Target, a glutaredoxin from Bacillota: MQFIYYPRCSTCLKALKKLKEQGLDVELRDIVQQTPSQEELLHWIQQNGQGIKPFFNTSGKLYREMNLKEKVKDMSEQEAALLLSQNGMLIKRPILVDDQNIYIGYQKEIYEK

Starting binder, a 76-residue minibinder: HRYLDFRSPRDRRRIYRILQRYYRRARREMGDVMQDDFDSFLEQEREEIAGYGFNLDEGEYVDDLADFIFEEFGLQ

Here is the predicted structure of the unmutated complex.
């Protein structure tokens, strides 16, 4: 089970603290230093089955600067996976993932058990 | 029931006051917060915030809310 995060993100640090309080042992992955690959992101987008938008950090500075609000409306899964793999700060965080499950963003039902 | 309207000056003042309250709560809990931290905090409290008239189930409304926060709170 991987926990994919940005070390200076307050939401991510809150989530990690909650996992440690639950005694969950996770492999840490820095979303910038070890950005998910295009192949990983495409697999997760398809596995999650809710389109590409949940994978974008839509509240982030880079998302706004790149004018992605309009562009994502016509973007394919393959195009989204490539763009996200090239720009770790665009990826919605944290991500908790294993072979069967993917949890994107902070979700109380996952982190506050 | 109708949702708070970002085009109404009266609604905008009410939106700002509600968001200020949640921003102080987010800061109290997490310290310094960026825009995505604050937006995530609001999503975590979605049921309570929906009671004030926010439509967090509608994507364009959520996008407008994010724009409002960026403009009025100046978060990174």
């Amino acid at each position: 089970m991987q926990f994919i995060y940005y070390p200076r993100c307050s939401t991510c640090l809150k989530a990690l603290k909650k996992l440690k309080e639950q005694g969950l042992d996770v492999e840490l992955r820095d979303i910038v230093q070890q950005t998910p690959s295009q192949e990983e992101l495409l697999h997760w987008i398809q596995q999650n089955g809710q389109g590409i938008k949940p994978f974008f950090n839509t509240s982030g500075k880079l998302y706004r600067e790149m004018n992605l609000k309009e562009k994502v409306k016509d973007m394919s899964e393959q195009e989204a996976a490539l763009l996200l793999s090239q720009n770790g700060m665009l990826i919605k965080r944290p991500i908790l993932v294993d072979d069967q499950n993917i949890y994107i963003g902070y979700q109380k039902e996952i982190y506050e058990k | 029931h109708r949702y708070l309207d970002f085009r109404s000056p009266r609604d905008r003042r009410r939106i700002y006051r509600i968001l200020q309250r949640y921003y102080r709560r987010a800061r109290r809990e997490m310290g310094d917060v960026m825009q995505d931290d604050f937006d995530s905090f609001l999503e975590q409290e979605r049921e309570e915030i929906a009671g004030y008239g926010f439509n967090l189930d509608e994507g364009e409304y959520v996008d407008d809310l994010a724009d409002f926060i960026f403009e009025e709170f100046g978060l990174q």

The site on the target includes S10, T11, N57, S59 and Y106, along with the positively charged K14, K53, K61, R64, K69, K92, R93 and K108. All structures and binding outcomes here are computed predictions, and none comes from an assay. Each design is made from, and compared with, the best one so far, called the reference.

## Design 1: G59D

Problem. Binder G59, in helix 3, grazes target K53. Would you keep G59D or drop it?

Solution. Drop it; predicted binding suffers. No reliable bound arrangement emerges, so the contacts cannot explain why an acid near a lysine fails here.

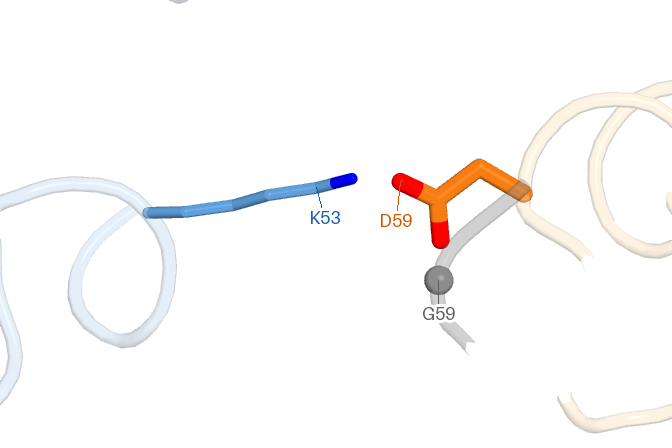
G59D near target K53, with the old residue in gray, the new one in orange and target residues in blue. Throughout, dashed lines are the polar contacts of just the one model drawn; some don't hold up in repeat predictions, and the text doesn't count them.

## Design 2: D67S

Problem. Binder D67, in helix 3, forms a salt bridge with target K69. Evaluate D67S against the reference.

Solution. It probably underperforms by a wide margin, and its placement is uncertain. Serine has no charge to offer the lysine, which likely accounts for the loss.

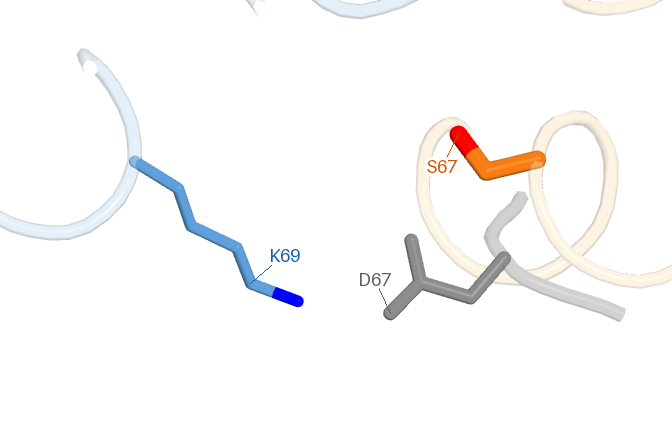
D67S beside target K69.

## Design 3: S40N

Problem. Binder S40, in helix 2, lightly contacts target T11 and Y106. Would you regret ordering S40N?

Solution. Probably; predicted binding gets worse. The complex is not modelled with confidence, but asparagine may be too large for this spot.

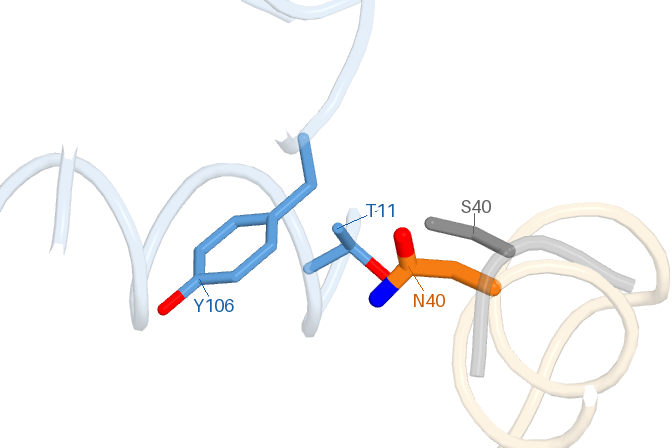
S40N with target T11 and Y106.

## Design 4: Q35D

Problem. Binder Q35, in helix 2, rests against target S59. Keep Q35D or drop it?

Solution. Drop it; predicted binding suffers badly, and no dependable pose remains. The shorter, charged aspartate may be a poor substitute against S59, even on a positive surface.

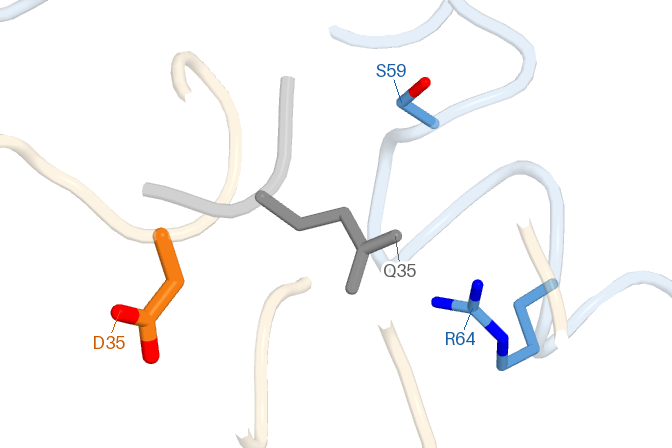
Q35D overlaid on the reference pose, with target S59 and R64.

## Design 5: D39V

Problem. Binder D39, in helix 2, lies against target S59 and hydrogen-bonds to it. How does D39V compare with the reference?

Solution. It probably outperforms it, and becomes the new reference. Valine gives up the hydrogen bond but stays against S59. Binder A66 now meets S59 too, Q35 trades its packing there for a hydrogen bond to the S59 backbone, and binder Q44 leaves target K108. A compact nonpolar group may cover S59 more cheaply than a carboxylate, which must shed water.

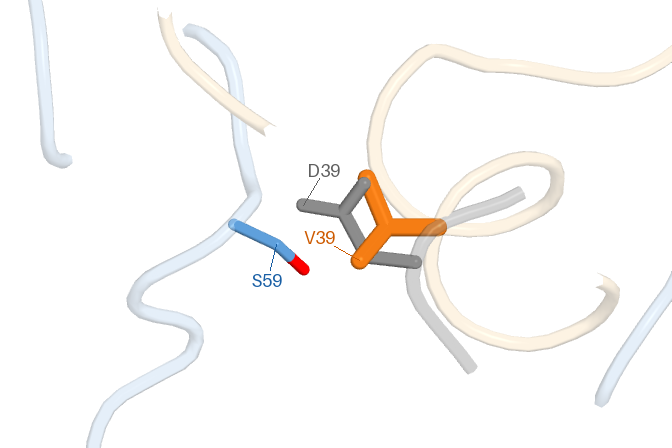
D39V beside target S59.

## Design 6: D37Q

Problem. Binder D37, in helix 2, sits against target S10 and hydrogen-bonds to the S10 and T11 backbone and the T11 side chain. Is D37Q an order you would regret?

Solution. Probably; computed binding is far worse, with no trustworthy pose. A short carboxylate suits the exposed backbone NH groups at the start of a helix, and the longer, neutral glutamine likely cannot reproduce that fit.

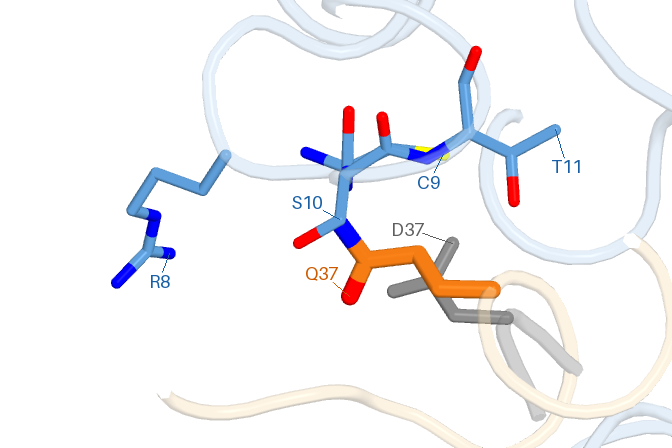
D37Q overlaid on the reference pose, with target R8, C9, S10 and T11.

## Design 7: D37H, D64T, F70E

Problem. Binder D37 holds target S10 and T11. In binder helix 3, D64 brushes target K69, and F70 leans on target K61 and R64. Would you keep D37H, D64T and F70E together?

Solution. Drop them; predicted binding falls steeply and the binder cannot be placed reliably. Losing the D37 hydrogen bonds or the F70 ring could be responsible, but this design isolates no single swap.

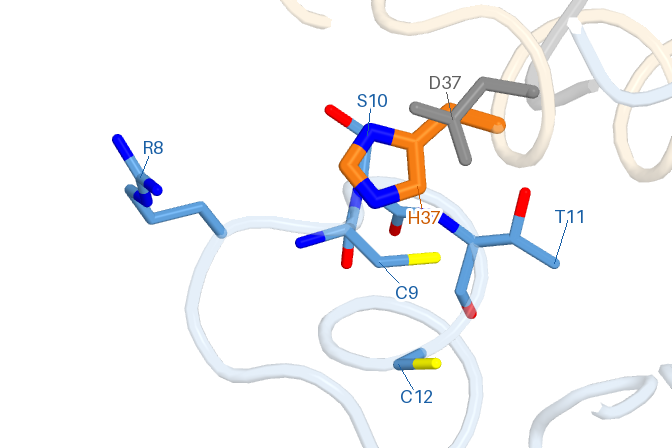
D37H overlaid on the reference pose, with target R8 through C12.

## Design 8: G59D

Problem. With V39 in place, binder G59 has no consistent target contact. Evaluate G59D in this setting.

Solution. It probably outperforms the reference and is carried forward. D59 lies against target K53 and forms a salt bridge with it, while binder M34 gains contact with target C9. Only V39 separates this from design 1, so valine may seat the binder in a way that lets the charges pair.

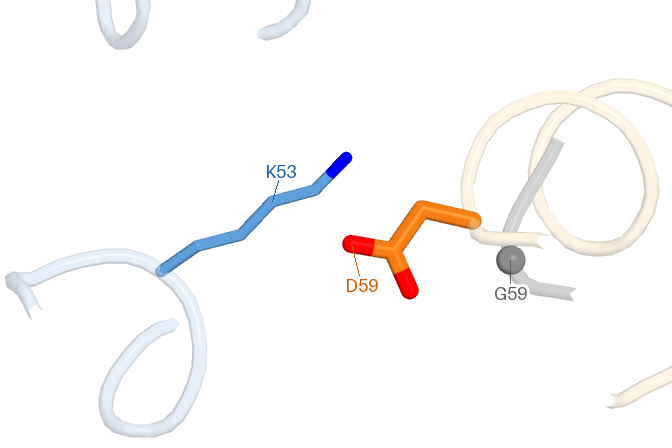
G59D beside target K53.

## Design 9: D36E

Problem. Binder D36, in helix 2, makes a salt bridge with target R93, hydrogen-bonds to target N57, and nestles against N57 and S59. Would you regret ordering D36E?

Solution. Probably; modelled binding gets worse. Glutamate keeps all these contacts, but binder Q35 loses its hydrogen bond to the target S59 backbone. The extra methylene may nudge helix 2 out of position.

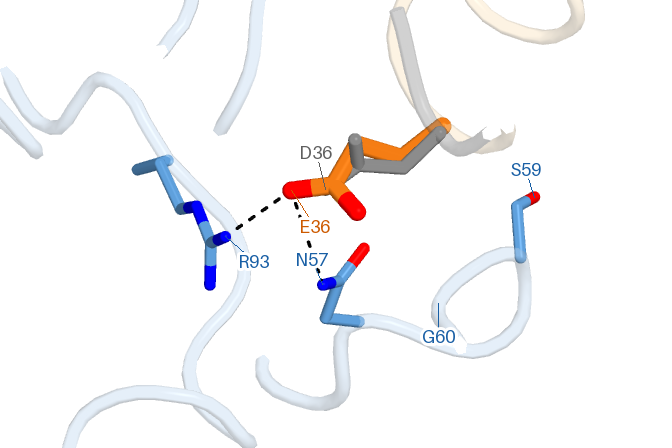
D36E among target N57, S59, G60 and R93.

## Design 10: Q35L

Problem. Binder Q35 hydrogen-bonds to the backbone of target S59. Keep Q35L or drop it?

Solution. Drop it; binding is expected to suffer greatly, and the pose is uncertain. Leucine's side chain cannot make that hydrogen bond, on which this reference may depend.

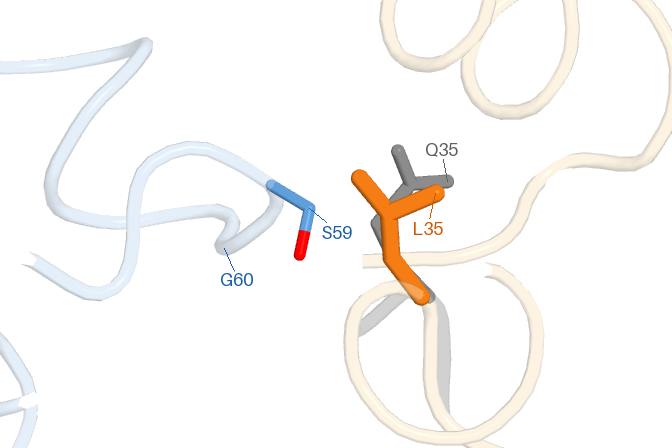
Q35L overlaid on the reference pose, with target S59 and G60.

## Design 11: D36Q

Problem. Binder D36 contacts target N57 and S59 and pairs with target R93. Evaluate D36Q.

Solution. It probably falls far below the reference, with no convincing complex. Glutamine is about as long as glutamate but neutral, so the heavier loss than with D36E suggests that the charge matters.

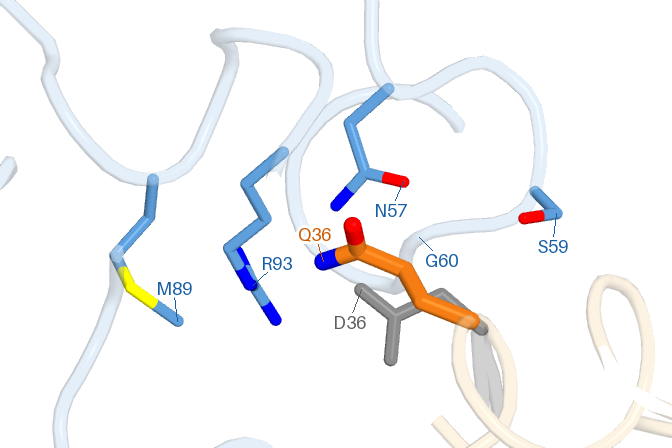
D36Q overlaid on the reference pose, with target N57, S59 and R93.

## Design 12: F70L

Problem. Binder F70 lies against target K61 and R64. Is F70L an order you would regret?

Solution. Probably; predicted binding gets much worse and the placement is unreliable. A flat aromatic ring may suit these long, positive side chains in a way that branched leucine cannot.

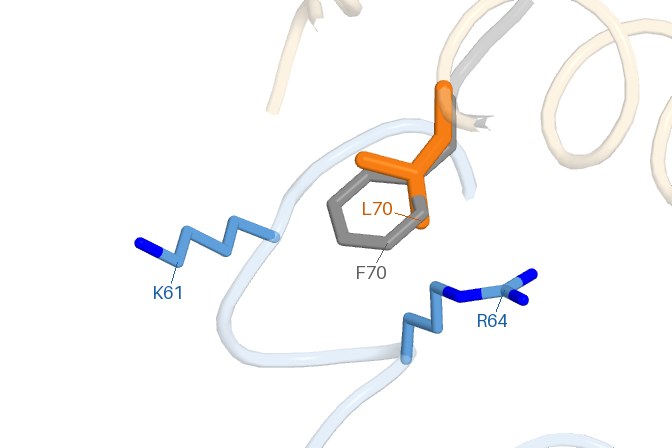
F70L overlaid on the reference pose, with target K61 and R64.

## Design 13: D32N, V33I, E60D

Problem. In a binder loop, D32 hydrogen-bonds through its backbone to target S10, which V33 grazes. Binder E60, in helix 3, forms a salt bridge with target K69. Would you keep D32N, V33I and E60D together?

Solution. Keep them; predicted binding improves, making this the reference. N32 retains the backbone bond, I33 still only grazes S10, and D60 has no lasting target contact. These contacts do not explain the gain, and no swap can be credited alone.

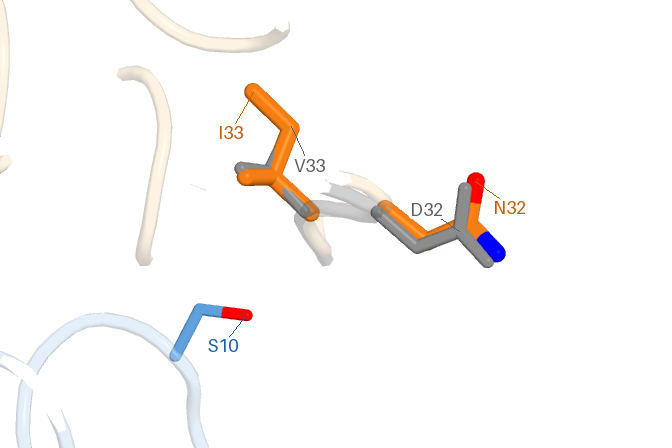
D32N and V33I beside target S10.

## Design 14: Q35Y

Problem. Binder Q35 now only skims target S59. How does Q35Y compare with the reference?

Solution. It probably underperforms severely. No reliable pose is found, perhaps because the tyrosine ring is too bulky for the space beside S59.

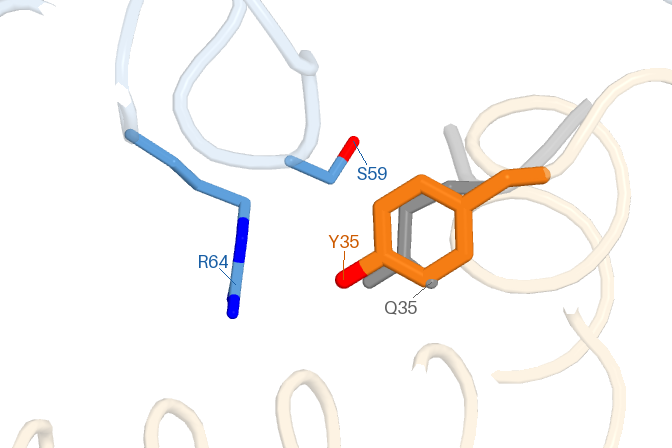
Q35Y with target S59 and R64.

## Design 15: S40N

Problem. Binder S40 still makes only faint contact with target T11 and Y106. Would you regret ordering S40N on this reference?

Solution. Probably; computed binding gets far worse. N40 gains a hydrogen bond to target K92, but binder M34 loses contact with target C9. As in design 3, the added bulk may disturb the fit.

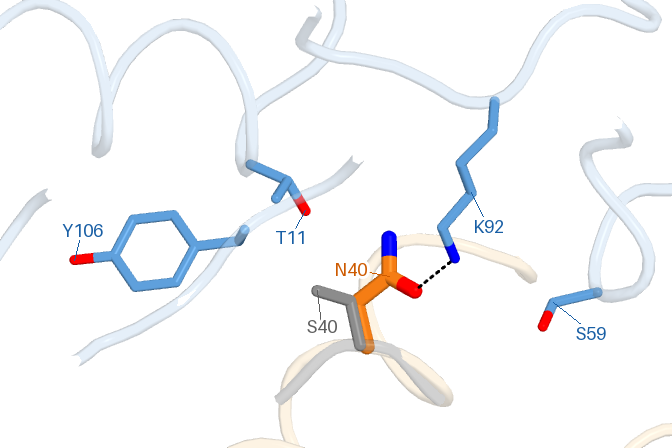
S40N among target T11, S59, K92 and Y106.

## Design 16: D63Q

Problem. Binder D63, in helix 3, forms a salt bridge with target K53 and rests on target K69. Keep D63Q or drop it?

Solution. Drop it; predicted binding suffers. Q63 stays against K69 but loses the salt bridge. A new hydrogen bond from binder Q35 to target R64 apparently does not make up for it.

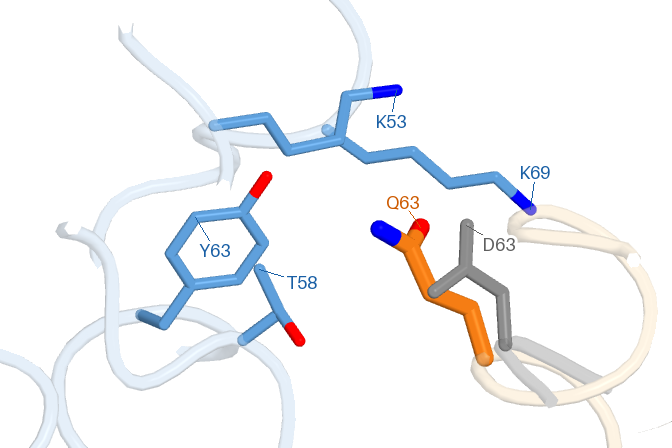
D63Q among target K53, T58, Y63 and K69.

## Design 17: Q35L

Problem. In the current reference, binder Q35 has just a glancing contact with target S59. Evaluate Q35L here.

Solution. It probably outperforms the reference and replaces it. L35 settles against S59. Binder M30 reaches target K14 and binder Q76 reaches target K61, while binder M34 leaves target C9. Only the swaps of design 13 separate this from design 10. With them, Q35 already lacks its hydrogen bond, so leucine may add packing at little cost.

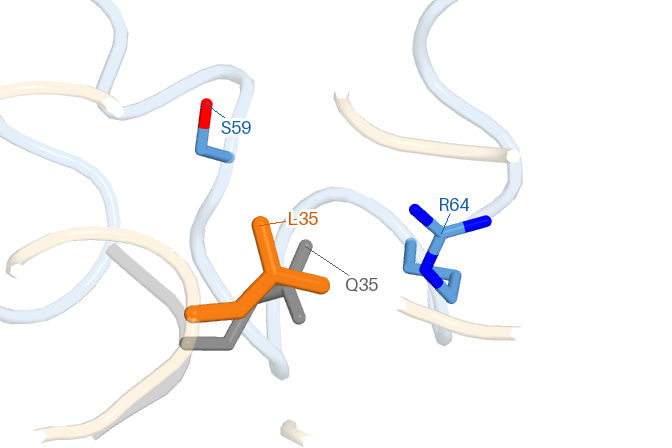
Q35L with target S59 and R64.

## Design 18: D36Q

Problem. Now beside L35, binder D36 still engages target N57, S59 and R93. Is D36Q an order you would regret?

Solution. Probably; modelled binding drops sharply. Q36 keeps the N57 hydrogen bond and the S59 contact, but loses the R93 salt bridge and the packing against N57. Binder Q76 also leaves target K61. The missing charge is again the likely cause.

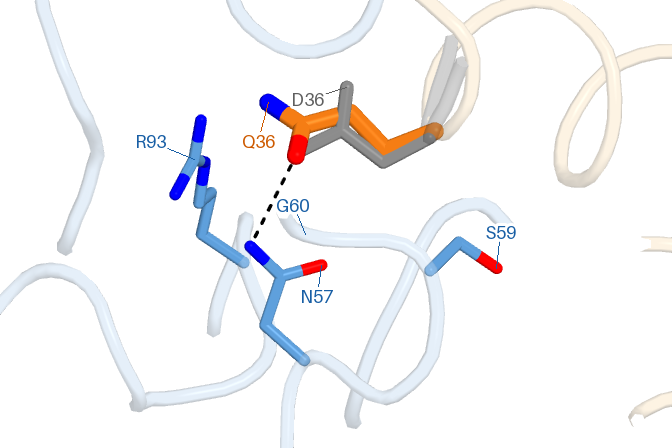
D36Q among target N57, S59, G60 and R93.

## Design 19: M30N

Problem. Binder M30, in helix 1, lies across target S10 and K14. Would you keep M30N or drop it?

Solution. Drop it; predicted binding suffers heavily. N30 scarcely reaches S10, binder E29 loses its packing and salt bridge with K14, and binder D63 shifts its salt bridge from target K53 to K69. Methionine's long nonpolar chain likely steadies this end of the interface.

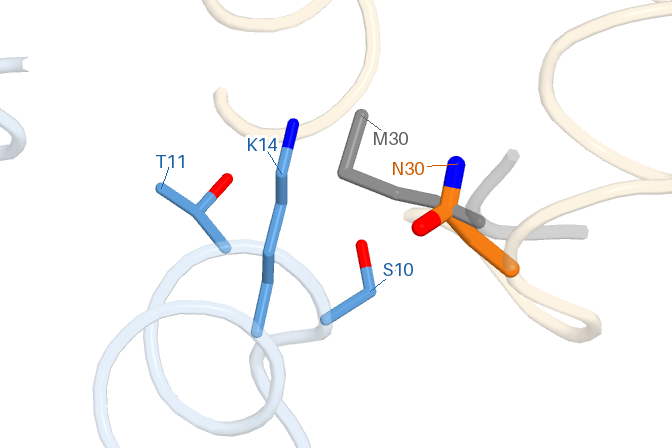
M30N with target S10, T11 and K14.

## What the target wants

Design 17 is the best overall. It carries D32N, V33I, Q35L, D39V, G59D and E60D, and is predicted to bind far better than the start, with a confidently modelled interface.

Its sequence: HRYLDFRSPRDRRRIYRILQRYYRRARREMGNIMLDDFVSFLEQEREEIAGYGFNLDEDDYVDDLADFIFEEFGLQ

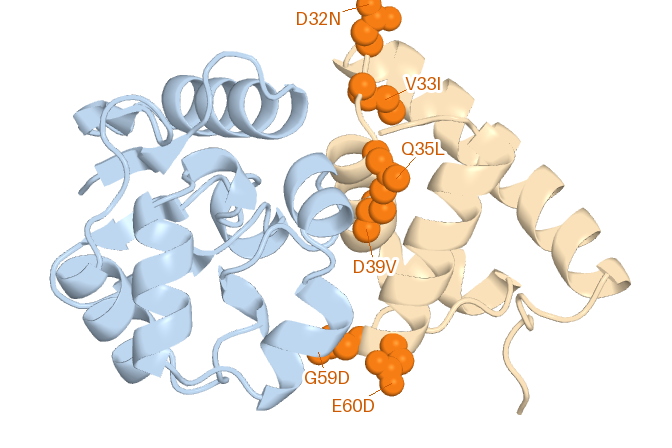
The final complex, with the target in pale blue, the binder in pale orange and side chains that differ from the start as orange spheres.

The predictions favor aspartates at binder positions 36 and 37, the first facing target N57 and R93, the second target S10 and T11. They also favor acids along helix 3: binder D59 and D63 by target K53, and binder D67, which pairs with target K69 at the start and R64 at the end. Binder E29 and E45 pair with target K14 and K108, though no swap tests them.

Around these charges, the predictions favor nonpolar side chains of particular shapes: binder L35 and V39 against target S59, binder M30 across target S10 and K14, and the ring of binder F70 on target R64.

In the binder, they disfavor neutral residues at 36, 37, 63 or 67, a longer acid at 36, asparagine at 30 or 40, aspartate or tyrosine at 35, and leucine at 70. They favor G59D and Q35L only once other swaps are in place, so each is best judged on the design that will carry it.